# Nanobody recognition of a bacterial methylated-DNA–protein-cysteine methyltransferase

Target, a bacterial methylated-DNA–protein-cysteine methyltransferase: MAVRGAIKTERAPCVRITRMAILPPPTETPVARPTAAQPIPTPLGLLVAVASDAWLLRLKYADQDQAVVTAAAETTAGNAVTRRTSDQLGEYFAGQRTAFDLPLGPLEESCGVGTAFQRRVWRALMAIPYGRTISYRQLAEAIDQPKASRAVGSANGKNPLSIITPCHRVIATDGGLGGYTGGLRRKEQLLEHEGARLF

Starting nanobody, numbered sequentially rather than by an antibody scheme: QVQLQESGGGLVQAGGSLRLSCAASGSIFDILLMGWYRQAPGKQRELVAAINIEGDIGYANSVKGRFTISRDNAANTVYLQMNSLKPEDTAVYYCNVKIQLSPTRAGEYWGQGTQVTVSS

In silico complex, binder last:
């Protein structure tokens, strides 16, 4: 059962979905109900933001995630959350923003988006500064799981919020790019944009 | 407001050396990236060298081994030491910086440009 906390900032708590979840570690409960979707053109291609009334739930490239394409086709309008996301992405790509101020549903336990382990990894990603990188080993150490680099890599790849939760800032220990669900070209472009990788 | 102070250009014979500097001042939370671009007449502006907050350095292939970029973080200043200059290095050189203005805001700033002329 998701926790229904009222937040003084007027954000509604995430809701449970129709099937009651079993909440063991690494499994996940129902995703909060989306009420809006908005396509967002970027220099890296089309992203689609999907949100509840209060929380950003997914931000994925349209060519990599059919569910966000379907949500955009079935939803006629964005909302305040998806519009803020679009505005902040515009500022980011214009070189005017280095961090995002958005209500991130995947980091909220009550939204039920990821496992507890995944949320720990995603929260740790938020601490990687713009223009810097860490290795998968360093990310595993940051969550006090130094032998779990492979599991951390898997959680990193399942990041539901492209760019905003900066999984692109995690690279292989040898300095190679490693993986990126949106494609290595996009990862290279993001790192170059941030000055973290120089030609 | 952020201001950039460039210096060090001029006329030099081929084989000579020049040192460019660019100091950033103003309301600066952190400097993320500093670098130099150049533009010759009739050419597109090109990146020459850049140095990021971690000290990583990139050079254009045409200047590797001849040019050295460095930064003084305490002075918010970037330097470009240009050795073994060639007539092909003749251009206006622009300082470029990406600056964090607050925990969430950044800006990109360009210098006014410094002429470097290398005579044969």
């Amino acid at each position: 059962m998701a926790v229904r906390g009222a937040i003084k900032t007027e954000r509604a708590p995430c809701v449970r979905i129709t099937r009651m979840a079993i909440l063991p570690p690494p499994t996940e409960t129902p995703v909060a109900r989306p009420t809006a979707a908005q396509p967002i053109p970027t220099p890296l291609g089309l992203l689609v933001a999907v949100a509840s009334d209060a929380w950003l739930l997914r931000l994925k490239y349209a060519d990599q995630d059919q569910a966000v394409v379907t949500a955009a086709a079935e939803t006629t309008a964005g909302n305040a959350v998806t519009r803020r996301t679009s505005d902040q992405l515009g500022e980011y790509f214009a070189g005017q923003r280095t961090a995002f101020d958005l209500p991130l549903g995947p980091l909220e336990e009550s939204c039920g988006v990821g496992t507890a382990f995944q949320r720990r990894v995603w929260r740790a990603l938020m601490a990687i500064p713009y223009g810097r990188t860490i290795s998968y080993r360093q990310l595993a150490e940051a969550i006090d799981q130094p032998k779990a680099s492979r599991a951390v890599g898997s959680a990193n790849g399942k990041n539901p919020l492209s760019i905003i939760t900066p999984c692109h800032r995690v690279i292989a220990t040898d300095g190679g790019l490693g993986g990126y669900t949106g494609g290595l070209r996009r990862k290279e472009q993001l790192l170059e944009h941030e000055g973290a990788r120089l030609f | 407001q952020v201001q950039l102070q460039e210096s060090g250009g001029g006329l030099v014979q081929a084989g000579g050396s020049l040192r460019l500097s660019c100091a950033a001042s103003g309301s600066i939370f952190d400097i993320l990236l500093m670098g130099w671009y150049r533009q010759a007449p009739g050419k597109q502006r090109e990146l020459v060298a850049a140095i990021n907050i971690e000290g990583d350095i990139g050079y254009a292939n045409s200047v590797k081994g001849r040019f050295t970029i460095s930064r003084d973080n305490a002075a918010n200043t970037v330097y470009l030491q240009m050795n073994s200059l060639k007539p092909e290095d003749t251009a206006v050189y622009y300082c470029n910086v990406k600056i964090q203005l607050s925990p969430t805001r950044a800006g990109e700033y360009w210098g006014q440009g410094t002429q470097v002329t290398v005579s044969s």

All structures and changes in binding described here were predicted, not measured.

## 1. R105Y+A106S

In the binder's CDR3, Arg105 grazed target Gln96, and Ala106 formed a backbone-to-backbone hydrogen bond with it. The R105Y+A106S variant was assessed against the starting design, the initial reference, and the predicted verdict was strongly detrimental. No reliable pose emerged, so neither swap could be singled out, and both were discarded.

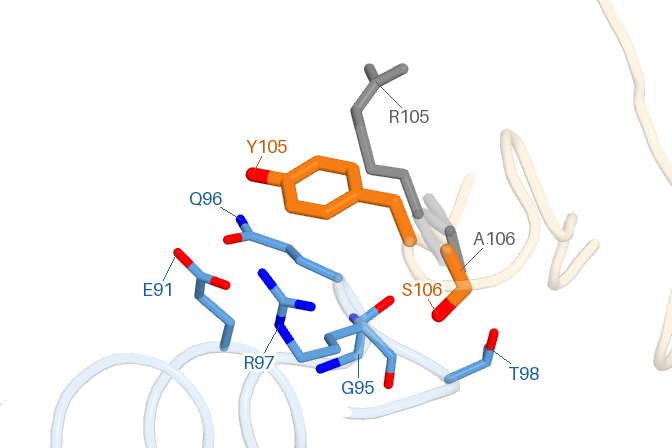
R105Y+A106S overlaid on the reference pose near target Gln96 and Arg97, with old side chains gray, new ones orange and target residues blue. Each close-up shows one of several predicted models, with close polar atoms joined by dashes; the text follows the consensus of the predictions, so the two can differ.

## 2. Q100T+A106Y

CDR3 Gln100 hydrogen-bonded to target Thr98, close to the backbone link between binder Ala106 and target Gln96. When Q100T+A106Y was modeled, the complex was greatly destabilized, and the reference stood. The binder could not be placed with confidence. Threonine may have been too short to replace glutamine, or position 106 may have been sensitive to substitution.

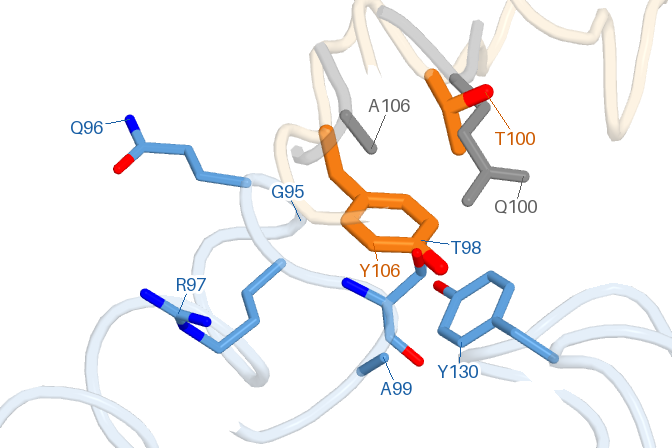
Q100T+A106Y overlaid on the reference pose beside target Gln96, Arg97 and Thr98.

## 3. I51W+G58D

In CDR2, Ile51 brushed target Leu198, while Gly58 lay at the edge of target Leu198 and Phe199. The I51W+G58D swaps severely compromised predicted affinity and were dropped. The binding geometry was uncertain. Ile51 usually faces into a nanobody's core, so tryptophan may have distorted the loop, and any side chain at 58 could have crowded the target.

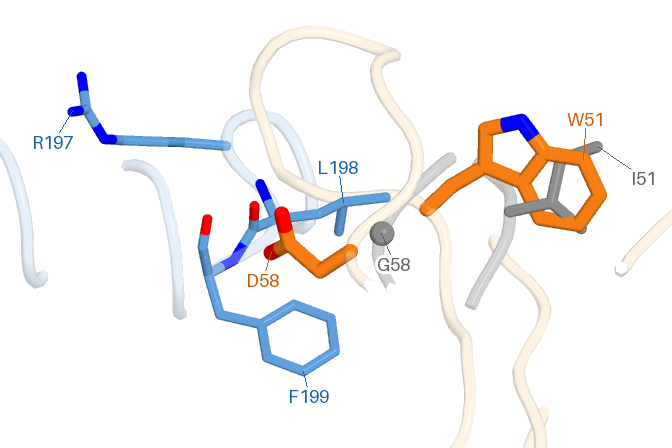
I51W+G58D overlaid on the reference pose near target Leu198 and Phe199.

## 4. N52V+E54W

CDR2 Asn52 hydrogen-bonded to the backbone of target Gly195, and binder Glu54 lay against target Arg132 in a salt bridge. With N52V+E54W, computed affinity fell steeply, leaving the reference in place. No trustworthy complex formed. Valine's side chain cannot hydrogen-bond and tryptophan carries no charge, so either swap could have cost a polar anchor.

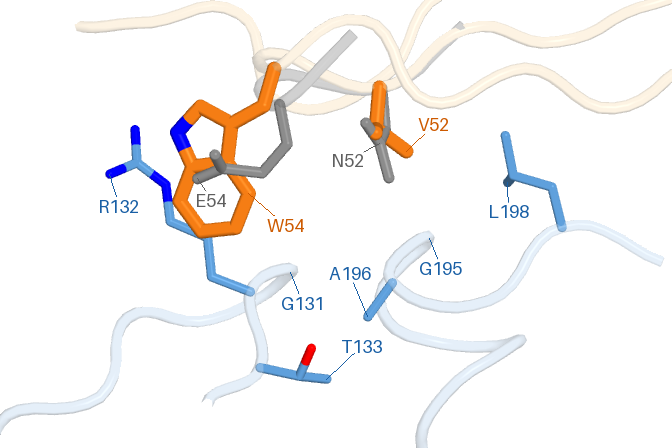
N52V+E54W overlaid on the reference pose near target Arg132 and Gly195.

## 5. L32I+D56N

CDR1 Leu32 rested on target Tyr130, and CDR2 Asp56 made glancing contact with target Ala196 and Leu198. In predicted binding, the L32I+D56N variant was greatly improved, and it became the reference.

Ile32 and Asn56 kept the partners of their predecessors, and the differences appeared elsewhere. Binder Ala50 settled against target Leu198, binder Lys98 gained a hydrogen bond to target Tyr130, and binder Thr104 added a backbone-mediated one to target Thr98. The salt bridge from binder Glu54 to target Arg132 was lost. Reshaping one hydrophobic side chain and removing a charge beside nonpolar residues may have seated the binder better, though the two effects could not be separated.

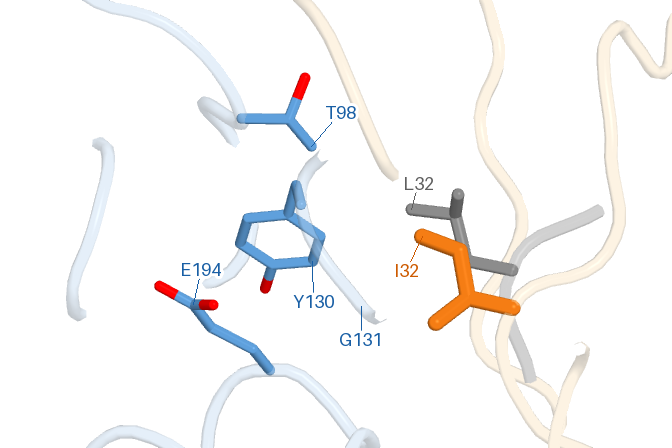
L32I beside target Tyr130, with Thr98, Gly131 and Glu194 also drawn.

## 6. E54R+Y59H

CDR2 Glu54 now leaned on target Arg132 and hydrogen-bonded to the backbone of target Thr133, while binder Tyr59 skimmed target Phe199. The computed verdict on E54R+Y59H was heavily detrimental, and neither swap was kept. The pose was unresolved. Setting one arginine beside another may have caused repulsion, although the histidine's share was unknown.

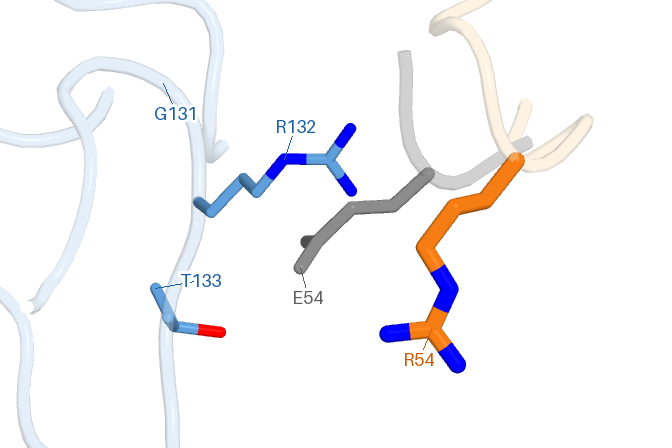
E54R overlaid on the reference pose next to target Gly131, Arg132 and Thr133.

## 7. N56L+A106I

CDR2 Asn56 lightly touched target Ala196 and Leu198, and CDR3 Ala106 retained its backbone bond to target Gln96. When N56L+A106I was modeled, the complex was markedly destabilized, so the reference was retained. No dependable arrangement was found. Leucine might seem suited to those nonpolar neighbors, but any benefit may have been masked by disturbing position 106.

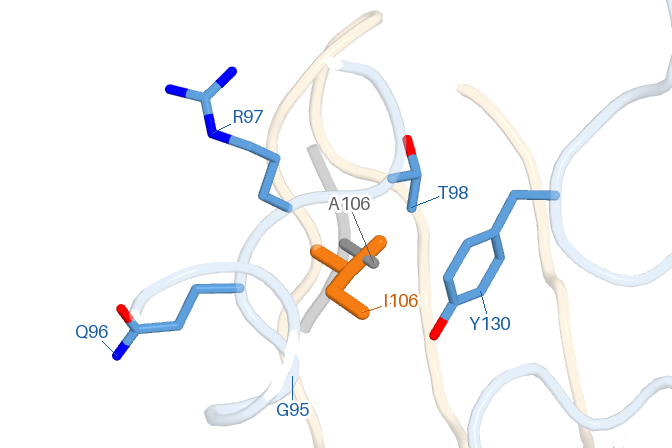
A106I beside target Gly95, Gln96, Arg97 and Thr98.

## 8. A50K+R105Y

CDR2 Ala50 sat against target Leu198. In this reference, CDR3 Arg105 formed a salt bridge with target Glu91, lay along target Gln96 and hydrogen-bonded to its backbone, but also approached the like charge of target Arg97. The A50K+R105Y swaps boosted predicted affinity, and this design became the reference.

Lys50 kept the packing on target Leu198 and added a hydrogen bond to its backbone, a dual role suited to a long aliphatic chain with an amine tip. Tyr105 gave up the arginine's contacts but packed against target Arg97 and hydrogen-bonded to it, plausibly replacing repulsion with attraction. Binder Thr104 lost its packing on target Ala99. Either swap could have driven the gain. R105Y had also appeared in design 1, suggesting that the loss there arose from A106S or from the different background.

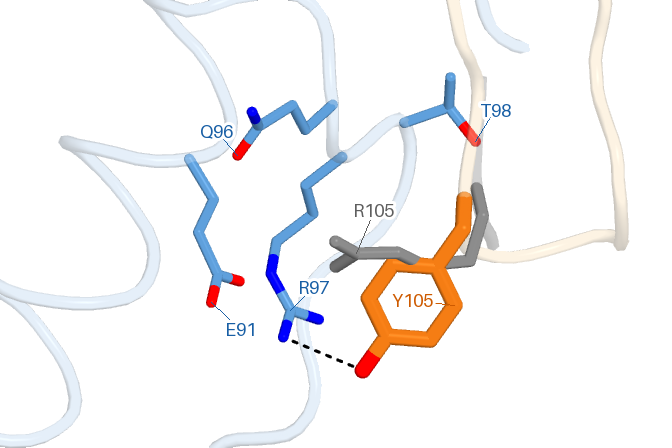
R105Y among target Glu91, Gln96, Arg97 and Thr98.

## 9. G58T+G107I

CDR2 Gly58 bordered target Leu198 and Phe199, and CDR3 Gly107 just reached target Gly95. With G58T+G107I, expected affinity fell sharply, and the reference was unchanged. The model offered no credible pose. Glycine takes little room and permits backbone angles that branched residues resist, so either site may have been crowded or strained.

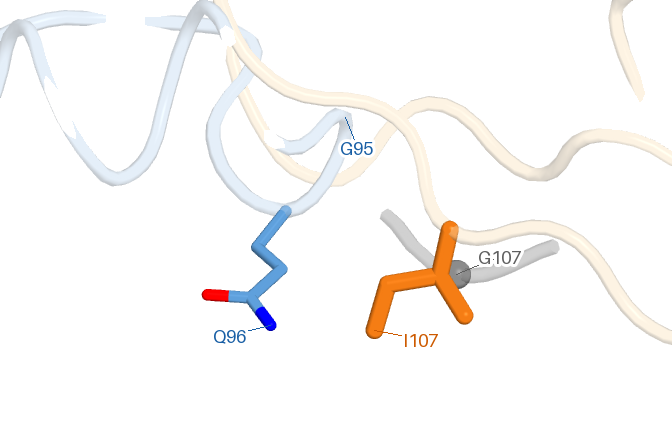
G107I overlaid on the reference pose near target Gly95 and Gln96.

## 10. T104I+A106P

CDR3 Thr104 and Ala106 paired backbone to backbone with target Thr98 and Gln96, respectively, and Thr104 made further backbone-mediated hydrogen bonding to Thr98. In computed binding, the T104I+A106P variant was impaired, and it was set aside.

Ile104 preserved the bonds to target Thr98 and added packing on target Arg97. Pro106 nestled against target Gln96, Arg97 and Thr98 but lost the backbone bond, consistent with proline's lack of an amide hydrogen. Elsewhere, binder Asp30 gained a salt bridge to target Arg132, binder Leu33 met target Leu198, and binder Glu54 regained its bond to the target Thr133 backbone. However, the binder lost hydrogen bonds from Lys50 to target Leu198 and from Lys98 to target Tyr130, as well as Asn52's packing on Leu198. The new contacts apparently did not repay those lost.

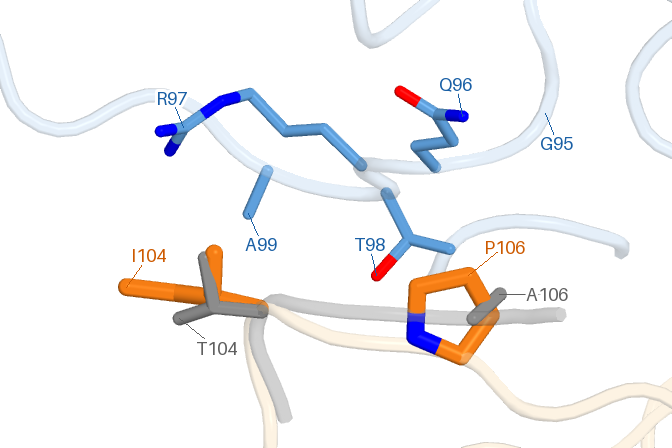
T104I+A106P along the target segment from Gly95 to Ala99.

## 11. G58I+A106D

Binder Gly58 lay at the margin of target Leu198 and Phe199, and binder Ala106 supplied the backbone link to target Gln96. The predicted verdict on G58I+A106D was severely detrimental, and the reference held. The binder's placement was unreliable. Both positions had figured in earlier losses with chemically different replacements, suggesting a need for the original small residues more than an aversion to any one chemistry.

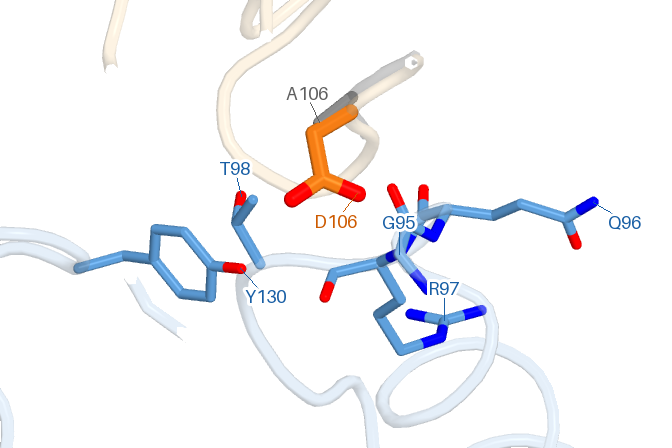
A106D overlaid on the reference pose near target Gln96, Arg97 and Thr98.

## 12. N52D+K98L

CDR2 Asn52 hydrogen-bonded to the target Gly195 backbone and contacted target Leu198. CDR3 Lys98 hydrogen-bonded to target Tyr130 and the backbone of target His193. When N52D+K98L was modeled, the complex was strongly destabilized, and the swaps were rejected. No convincing pose remained. Both swaps removed side-chain hydrogen-bond donors, which the target's backbone carbonyls probably required.

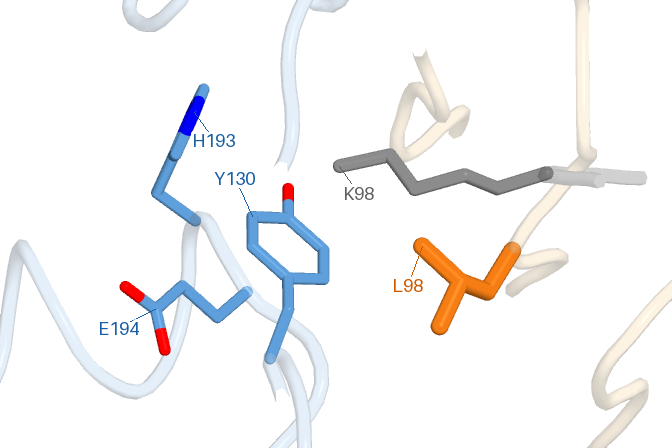
K98L near target Tyr130, His193 and Glu194.

## 13. G58V+S102H

CDR2 Gly58 grazed target Leu198 and Phe199, while CDR3 Ser102 made slight contact with target Thr98. The G58V+S102H swaps badly compromised expected affinity and were not carried forward. The docking geometry was indeterminate. Charged, polar and nonpolar replacements for Gly58 had now all accompanied large losses, hinting at limited space or a need for flexibility, though each came with a second swap.

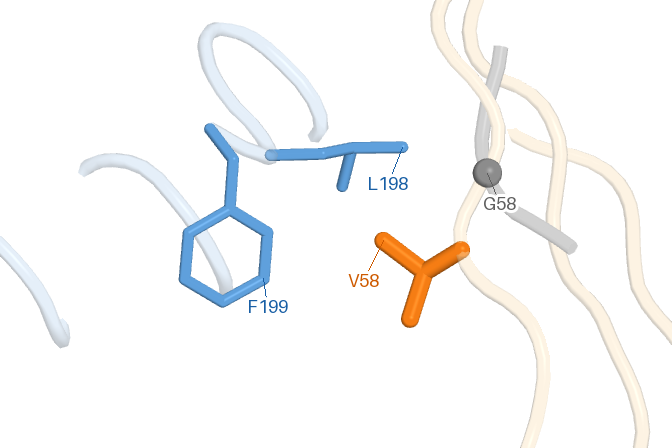
G58V next to target Leu198 and Phe199.

## 14. K98F+T104L

In CDR3, Lys98 bridged target Tyr130 and His193, and Thr104 was hydrogen-bonded to target Thr98. With K98F+T104L, predicted affinity dropped steeply, and the reference stayed. The complex could not be modeled with assurance. Phenylalanine, like leucine before it, could not reproduce the lysine's hydrogen bonds, a plausible cause that could not be separated from the swap at 104.

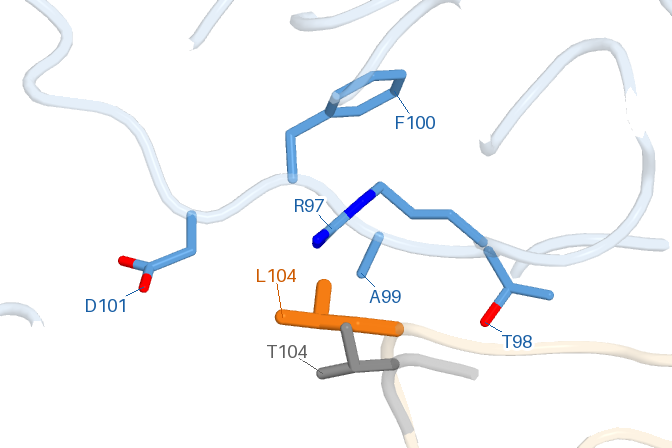
T104L overlaid on the reference pose near target Arg97, Thr98 and Ala99.

## 15. N52Y+T104Y

Binder Asn52 engaged target Gly195 and Leu198, while binder Thr104 paired with the target Thr98 backbone. In modeled binding, the N52Y+T104Y variant was greatly impaired, and it was discarded. No well-defined pose resulted. Tyrosine probably could not mimic asparagine's compact amide. At 104, only isoleucine among the replacements had retained a pose, hinting that the loop preferred a β-branched residue.

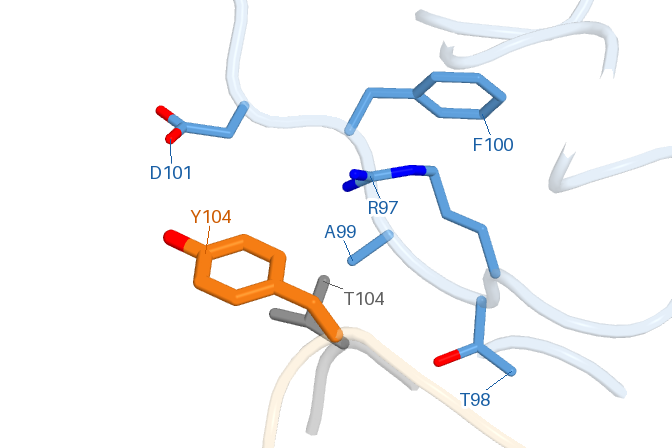
T104Y beside target Arg97, Thr98 and Ala99.

## What this target wants from a binder

The best binder was design 8, carrying L32I+A50K+D56N+R105Y. It was predicted to bind far better than the starting nanobody, with moderate confidence in its interface.

Final sequence: QVQLQESGGGLVQAGGSLRLSCAASGSIFDIILMGWYRQAPGKQRELVAKINIEGNIGYANSVKGRFTISRDNAANTVYLQMNSLKPEDTAVYYCNVKIQLSPTYAGEYWGQGTQVTVSS

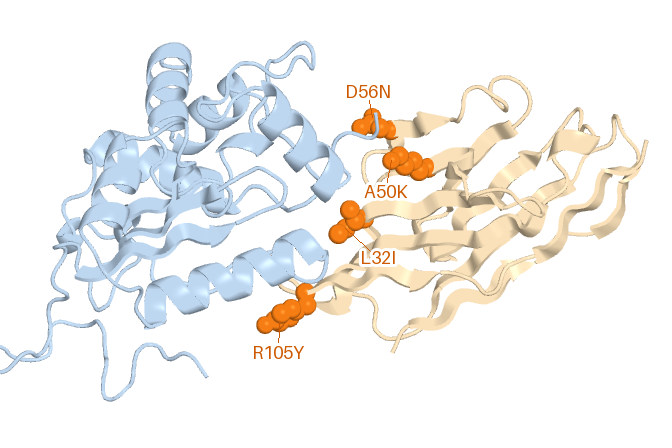
The final complex, with the target pale blue, the binder pale orange and side chains that differ from the start as orange spheres.

The predictions favored a CDR3 that followed the target's Gln96–Thr98 loop, with backbone-mediated hydrogen bonds from Pro103, Thr104 and Ala106, a polar Gln100 reaching target Thr98, and a neutral aromatic at 105 against target Arg97. Target Tyr130 was best served by hydrophobic Ile32 and the amine of binder Lys98, which also reached the target His193 backbone. Near the target's C-terminus, the favored binder offered the donors Asn52 and Lys50 to the backbones of Gly195 and Leu198, framework Leu47 to Phe199, and a neutral Asn56 nearby. Binder Ile53 and Glu54 packed against target Arg132 without needing a salt bridge.

The predictions disfavored replacing binder Gly58 or Ala106, removing the donors at 52 and 98, and putting tryptophan or arginine at 54. Because every swap was tested in a pair, these preferences remained inferences about the individual positions.